# Fitting a nanobody to a Microvirga DUF6894 protein

A surface that mixes oily and charged side chains sets a binder two tasks: cover the hydrocarbon closely, and avoid stranding a charge away from water. Our target, a DUF6894 family protein from an unclassified Microvirga, offers such a site, with valines, leucines and acidic residues spread over helix, strand and loop.

Target sequence: MLYFFHVQLKEDVVCDTSGVELPDIESARSIALQSARELVAEAVRLGRDTDFEAILVADVHGSPIIHVAAGDVVPNSLRHQTRSPALL

Starting nanobody: EVKLVESGGGLVQPGGSLRLSCAASGSISLLRGIGWYRQTPGKQRDLVADIIFGIIINYGDSVKGRFTISRDNTKNTVYLQMNSLKPEDTAVYYCYGKTYYNPEYWGQGTQVTVSS

A model of the two together, with the target as the first chain:
Amino acid sequence: MLYFFHVQLKEDVVCDTSGVELPDIESARSIALQSARELVAEAVRLGRDTDFEAILVADVHGSPIIHVAAGDVVPNSLRHQTRSPALL
Amino acid sequence: EVKLVESGGGLVQPGGSLRLSCAASGSISLLRGIGWYRQTPGKQRDLVADIIFGIIINYGDSVKGRFTISRDNTKNTVYLQMNSLKPEDTAVYYCYGKTYYNPEYWGQGTQVTVSS
């Protein structure tokens, strides 16, 4: 089946006009997760803020079927590093 | 920004082999696609081989079974192994990358000449 991998930015969407043929939706989910991880990891490596918000996977009809937010791929321990001031 | 640098071109006899390398200044896992195109004078650049999402490999029909694309993420490099070379494979070979944000990057090209 043909899947389209769009990149959601703060004020724009970078559309995938070609798509890619994959055997199933779980293959598309795996690619979306890995793509989001690579984009987040690059921002961390460069010490840069990023406009990247999500990978959006759509089918041939343009129907959204998978959403992977940038925050979804940050390990939980790193997302909750701000400790309560009451604990310090 | 990604910078792509090819190496490994040269003169080779028909039936010979050659290995092209493309070194990237950024991580190649940030490229939605990376691979090789070739161009003869007066013609469009044609797909030779690419790797999409790091796992999907495509070949041009005229090179399938003779050429092999691979990558080494630890060296940030993509390779094109070219076997059973023919005079028709004579071209400038370009490394090509496309990011998830659509910008495309091209190397400077390396000449491959298959001739007696």

Residues are numbered sequentially along each chain, not by an antibody scheme. All structures and outcomes here come from comparing computed models, and none is measured.

At the start, the binder's CDR1 loop meets target E38, L39 and E42 through S29 and L30, while its R32 forms a salt bridge with target D16. In CDR2, F53 lies against target F5, V20 and I31, and I55 also touches I31. In CDR3, Y100 contacts target S35 and L39, Y101 rests on V7, L9 and L39, and N102 touches V14. Each candidate is built from, and compared with, the best design so far, called the reference.

Candidate 1. With S to Q at position 27 and L to I at position 30, both in CDR1, the binder is predicted to engage the target more strongly than the starting design. S27 only grazes target E42 and R45, whereas the longer glutamine hydrogen-bonds to E42. I30 covers target L39 and E42 as leucine did. Binder S29 moves its hydrogen bond from E38 to E42, I56 picks up target L22, and I55 loosens from I31. Glutamine's reach may help, though neither replacement is tested alone. Both enter the reference.

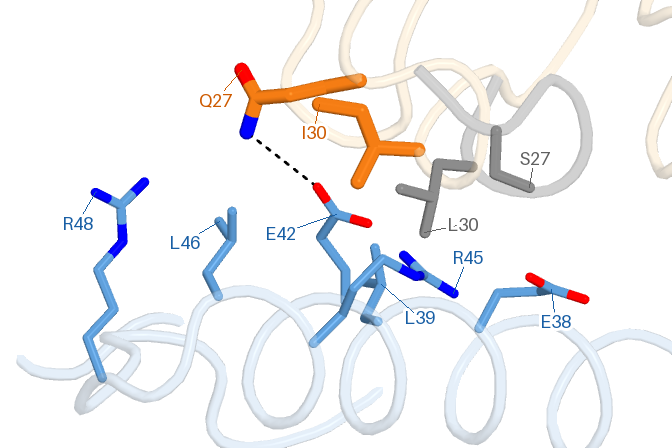
S to Q at 27 and L to I at 30 near target L39, E42 and R45, with old side chains gray, new ones orange and target residues blue. These views use one predicted model apiece and draw its polar contacts as dashes; the description keeps to bonds found in a majority of the models.

Candidate 2. Our model suggests that S to H at position 29, together with Y to R at position 100, hinders recognition of the target. The binder adopts a different pose. H29 merely brushes target E42 and R45, losing serine's hydrogen bond. R100 forms a salt bridge with target D51 in place of tyrosine's hydrogen bond to S35 and packing against S35 and L39. The new charge pair apparently does not repay these losses.

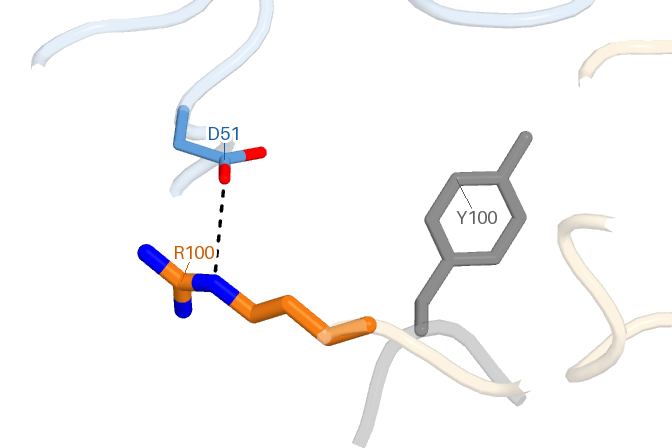
Y to R at 100 beside target D51, with the old binder overlaid on the new pose.

Candidate 3. Relative to the reference, Q to Y at position 27 plus I to D at position 30 makes a far poorer predicted binder. The model cannot place it reliably, so the new contacts are unknown. Aspartate would put a negative charge against oily target L39 and acidic E42, a plausible mismatch, but the glutamine that bonds to E42 is gone too.

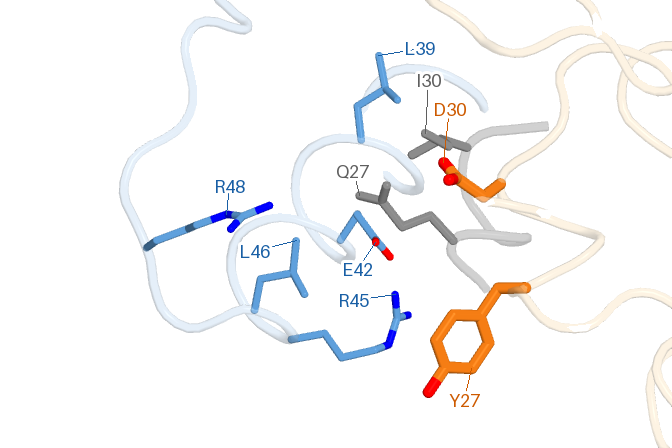
Q to Y at 27 and I to D at 30, overlaid on the reference pose near target L39, E42 and R45.

Candidate 4. With Y to N at position 101, in CDR3, predicted binding deteriorates sharply, and no dependable pose emerges. Tyrosine spans target V7, L9 and L39, where strand meets helix. Asparagine is probably too short and polar to cover that hydrophobic patch.

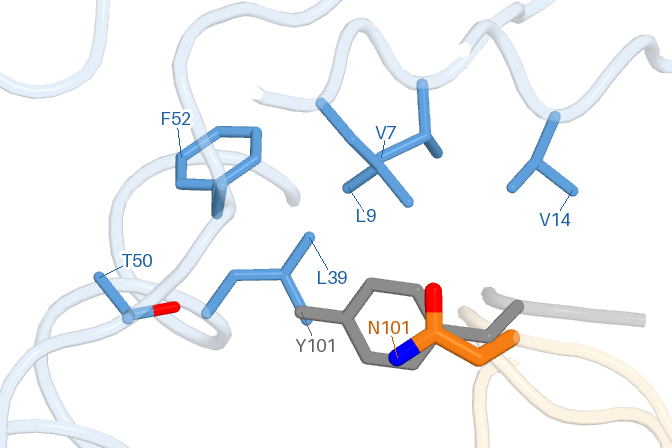
Y to N at 101, overlaid on the reference pose near target V7, L9 and L39.

Candidate 5. Pairing S to F at position 29 with Y to F at position 101 brings a large loss of predicted affinity. The binder's placement becomes uncertain. F29 cannot make serine's side-chain hydrogen bond to target E42, while F101 keeps the ring but lacks the hydroxyl. This pair alone cannot tell us which matters.

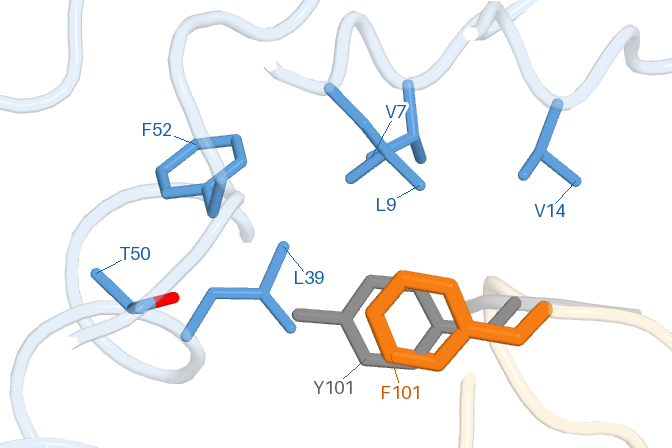
Y to F at 101 among target V7, L9 and L39.

Candidate 6. The variant with Q to F at position 27 and Y to P at position 101 is modelled as a much worse binder than the reference. It has no trustworthy pose. Phenylalanine lacks the amide that bonds to target E42, and proline removes the ring from V7, L9 and L39 while constraining the CDR3 backbone. Either could contribute.

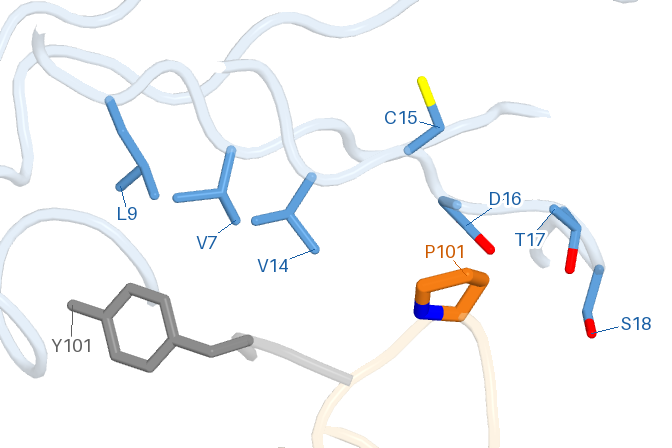
Y to P at 101, overlaid on the reference pose near target V7, L9 and V14.

Candidate 7. With F to E at position 53, in CDR2, the binder is expected to engage the target far less strongly. The model settles on no convincing arrangement. F53 normally sits against target F5, V20 and I31, all nonpolar, where a carboxylate would likely shed water without finding a partner.

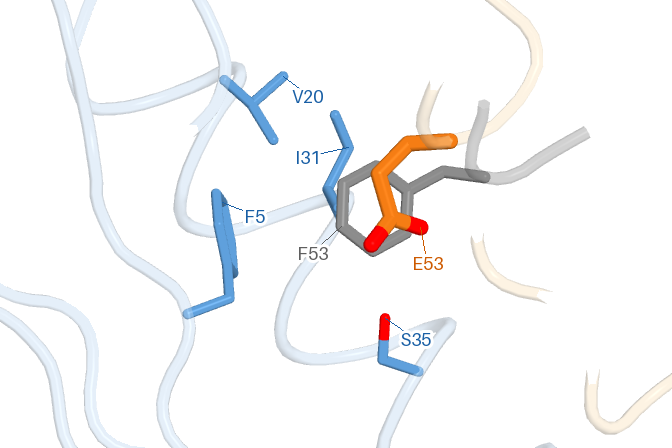
F to E at 53 beside target F5, V20 and I31.

Candidate 8. Our model suggests that F to M at position 53 greatly hinders recognition. Again the pose is unresolved. Methionine is hydrophobic, so greasiness alone seems insufficient: target F5, V20 and I31 may need the broad, rigid face of a ring.

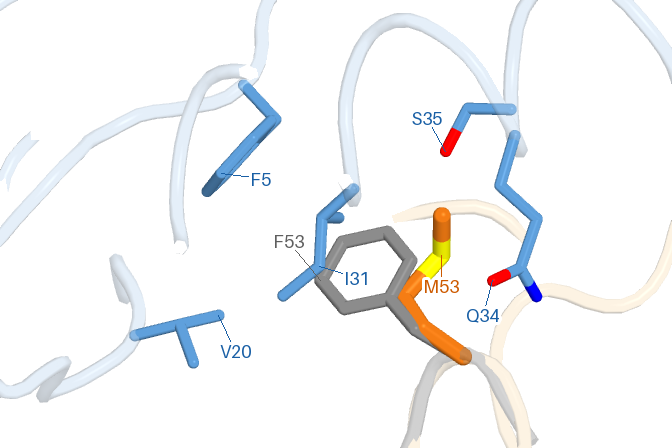
F to M at 53, overlaid on the reference pose near target F5, V20 and I31.

Candidate 9. Relative to the reference, Y to L at position 101 makes the binder far poorer in prediction, with no reliable docking. Leucine matches the oily character of target V7, L9 and L39, but may lack the reach and flat shape to bridge them.

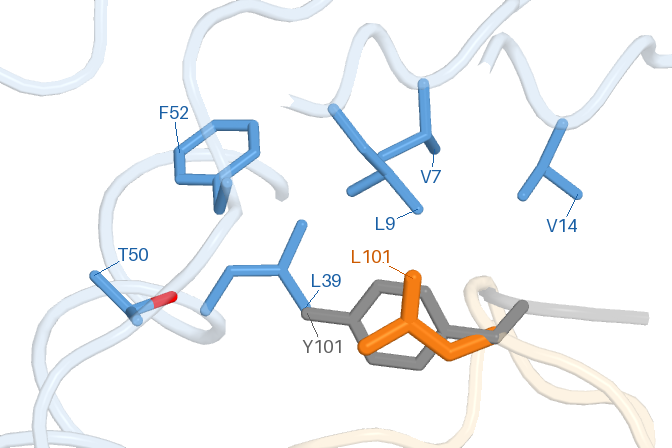
Y to L at 101 facing target V7, L9 and L39.

Candidate 10. With Y to F at position 101, now on its own, predicted binding falls steeply. The pose is again uncertain, so this replacement could have been enough to account for candidate 5. Only the hydroxyl is missing, yet the reference shows no hydrogen bond from it to the target. The contacts do not explain this sensitivity.

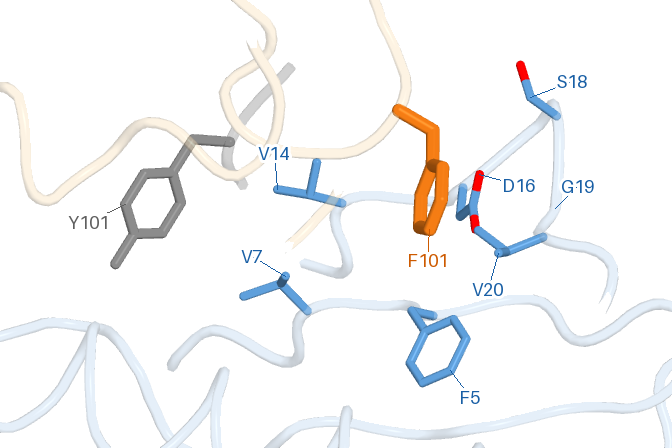
Y to F at 101, overlaid on the reference pose near target V7, V14 and D16.

Candidate 11. Combining F to Y at position 53 with Y to R at position 101 gives a loss of predicted affinity. The binder docks differently: Y53 leaves target F5, V20 and I31 for V7, L9, V14 and L39, while R101 finds no lasting contact. Another tyrosine thus takes over the patch Y101 occupied, suggesting that this surface attracts aromatic rings.

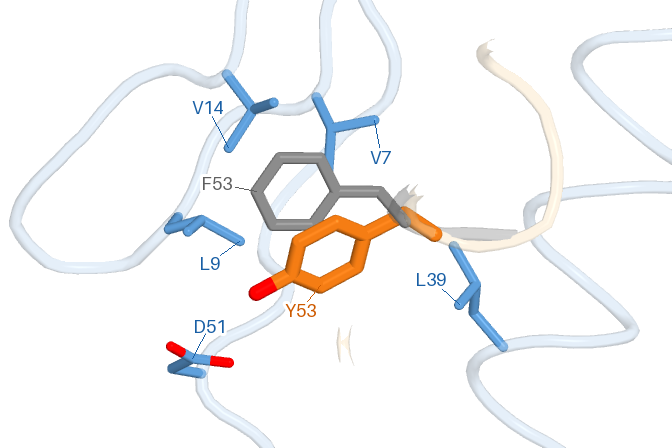
F to Y at 53 near target V7, L9, V14 and L39, with the old binder overlaid on the new pose.

Candidate 12. The variant with G to F at position 54 and I to E at position 55 is a better predicted binder than the reference. Glycine makes no steady contact, whereas F54 lies along the target helix at Q34, S35 and E38. E55 stays off the target, giving up only isoleucine's faint touch on I31. Binder I52 gains target V20 and Y100 gains V7, while S29 loses its bond to E42 and I56 leaves L22. The added ring is a plausible cause, though it is not separated from E55. Both replacements are carried forward.

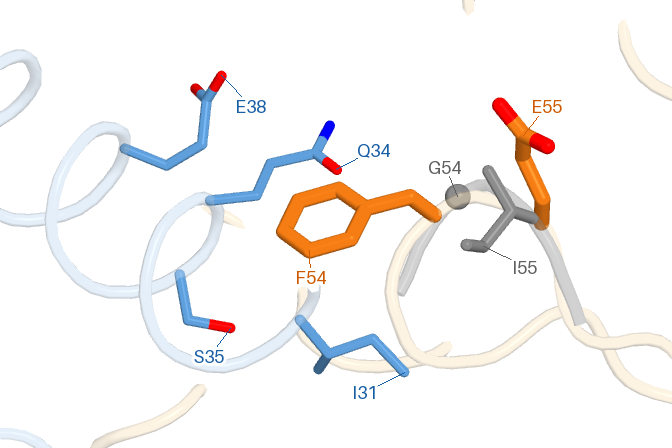
G to F at 54 and I to E at 55 beside target I31, Q34, S35 and E38.

Candidate 13. With P to D at position 103, in CDR3, the binder is predicted to engage the target far more strongly. Neither residue holds a contact with the target. However, neighboring N102 gains a hydrogen bond to the backbone of target C15, while binder R32 loses its salt bridge with D16. Removing proline may free the loop to settle more favorably, though aspartate's charge could also matter. D103 joins the reference.

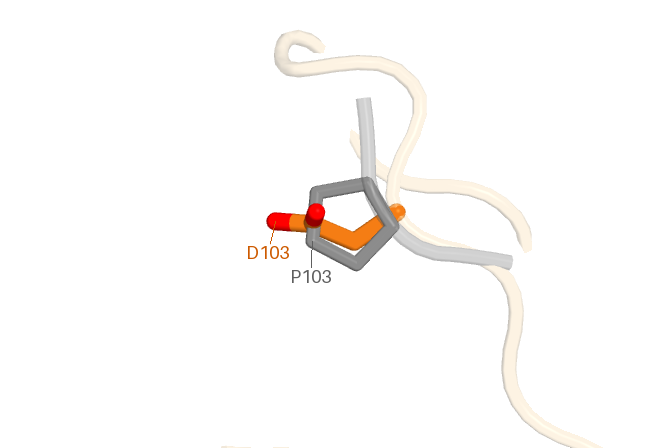
P to D at 103, with no target residue close enough to draw.

Candidate 14. Our model suggests that F to P at position 54, with N to R at position 102, severely hinders recognition. P54 touches target I31 instead of Q34, S35 and E38. Binder F53 slides from F5 and V20 toward Q34 and E38, and I52 loses V20. R102 still touches target V14, but trades the C15 bond for a salt bridge with D12 and a hydrogen bond to the V13 backbone. The bridge from binder R32 to D16 also returns. These polar gains seem unable to offset the disrupted packing.

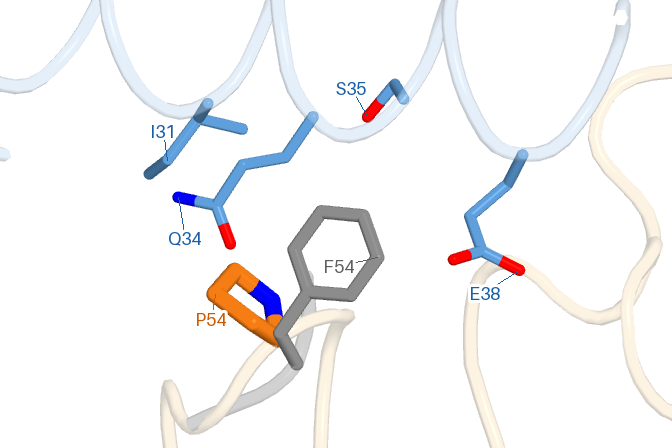
F to P at 54 beside target I31, Q34, S35 and E38.

Candidate 15. Relative to the reference, Y to D at position 101 makes a much poorer predicted binder. The pose shifts, and D101 abandons target V7, L9 and L39 to touch V14 and form a backbone-to-backbone hydrogen bond with C15. Binder F54 gains L39 and R32 regains D16, but CDR1 loosens: Q27 loses target E42, S29 loses a hydrogen bond to R45, and I30 loses L39. Y101 appears to help position the other loops.

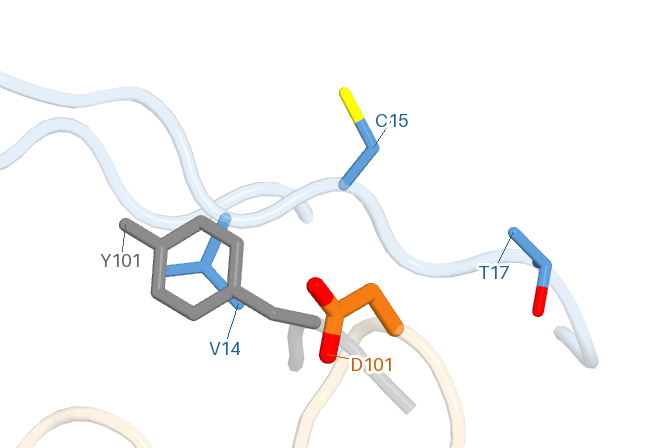
Y to D at 101 near target V14, C15 and T17, with the old binder overlaid on the new pose.

Candidate 16. With Y to W at position 101, predicted binding deteriorates versus the reference. Tryptophan keeps target L9 and L39 but misses V7, and the same CDR1 contacts disappear as in candidate 15. The larger ring system seems to fit the patch less well.

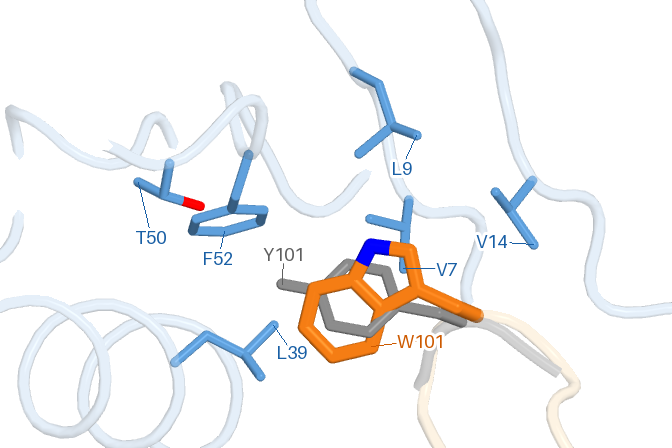
Y to W at 101 among target V7, L9 and L39.

Candidate 17. The replacement of F to Y at position 54 brings a loss of predicted affinity. Y54 does not maintain phenylalanine's packing on target Q34, S35 and E38, although binder R32 again pairs with D16. The extra hydroxyl may be awkward to accommodate against the helix.

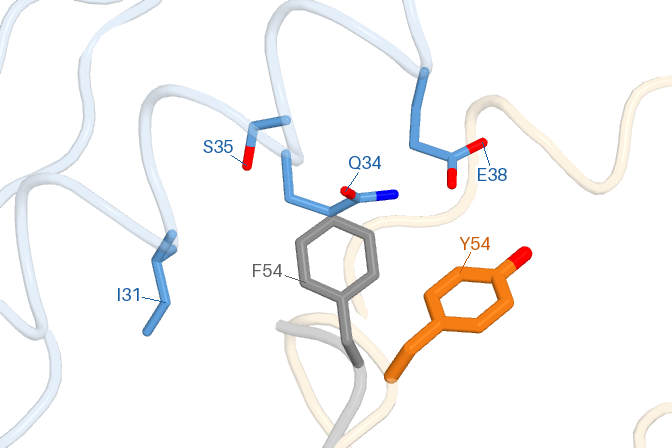
F to Y at 54 near target Q34, S35 and E38.

Candidate 18. The variant with F to M at position 54 and Y to F at position 101 is modelled as a worse binder than the reference. M54 loses hold of the helix, while F101 here keeps target V7, L9 and L39. In CDR1, Q27 swaps its bond to target E42 for packing on R45, S29 bonds to E38 instead of R45, and I30 leaves L39. Phenylalanine can therefore occupy the patch, but its effect is entangled with methionine's.

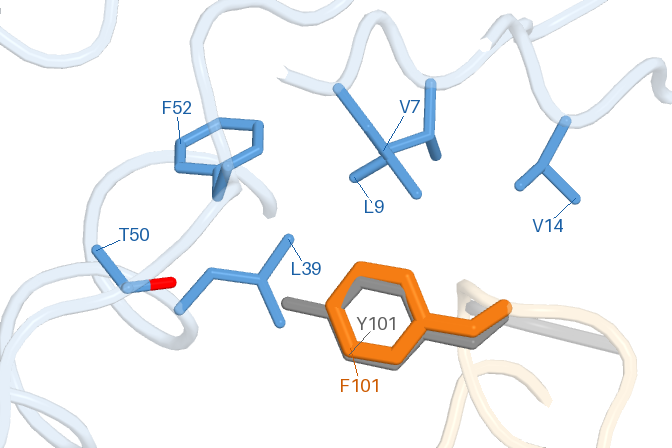
Y to F at 101 against target V7, L9 and L39.

Candidate 19. With Y to K at position 100, the binder is expected to engage the target far less strongly. No credible pose results. Tyrosine both hydrogen-bonds to target S35 and packs against S35 and L39. A flexible, charged lysine probably cannot do both jobs, consistent with arginine's departure from this spot in candidate 2.

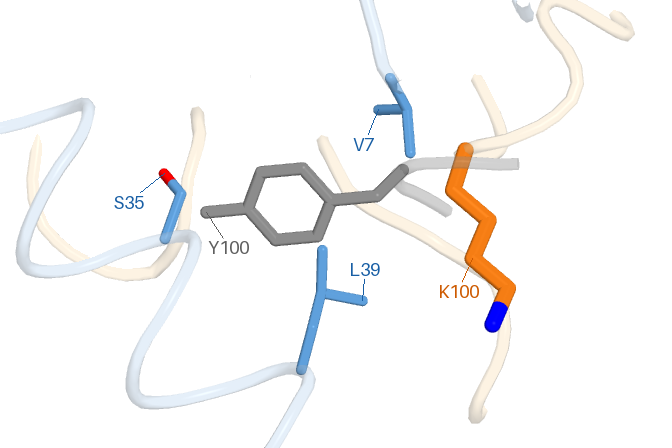
Y to K at 100 beside target V7, S35 and L39.

The best design overall is candidate 13, which carries Q27, I30, F54, E55 and D103. It is predicted to bind far better than the start, and its modelled interface is confident.

Final nanobody: EVKLVESGGGLVQPGGSLRLSCAASGQISILRGIGWYRQTPGKQRDLVADIIFFEIINYGDSVKGRFTISRDNTKNTVYLQMNSLKPEDTAVYYCYGKTYYNDEYWGQGTQVTVSS

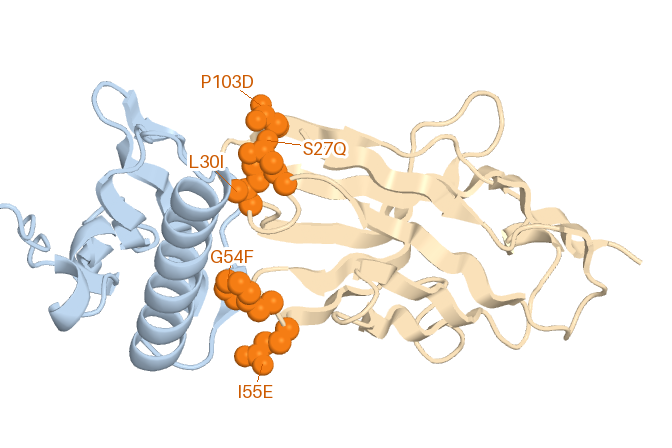
The final complex, with the target pale blue, the binder pale orange and side chains that differ from the start as orange spheres.

For this target, the predictions favor an interface built on particular aromatic rings. Binder F53 covers target F5, V20 and I31, with I52 and I56 also on V20, and F54 lies along Q34, S35 and E38. Y100 bonds to S35 and packs on L39, while Y101 spans V7, L9 and L39.

Around this core, they favor neutral hydrogen-bonding groups: binder Q27 for target E42, S29 for E42 and R45, and N102 for the C15 backbone. Hydrophobic I30 covers L39, and aspartate is preferred to proline at binder position 103 despite lying off the interface.

They disfavor charges at binder positions 53, 100 and 101, and even similar-looking swaps, such as methionine at 53, tyrosine at 54, or phenylalanine or tryptophan at 101. A new salt bridge is a poor guide here, since every candidate that gains one is predicted to bind worse than its reference.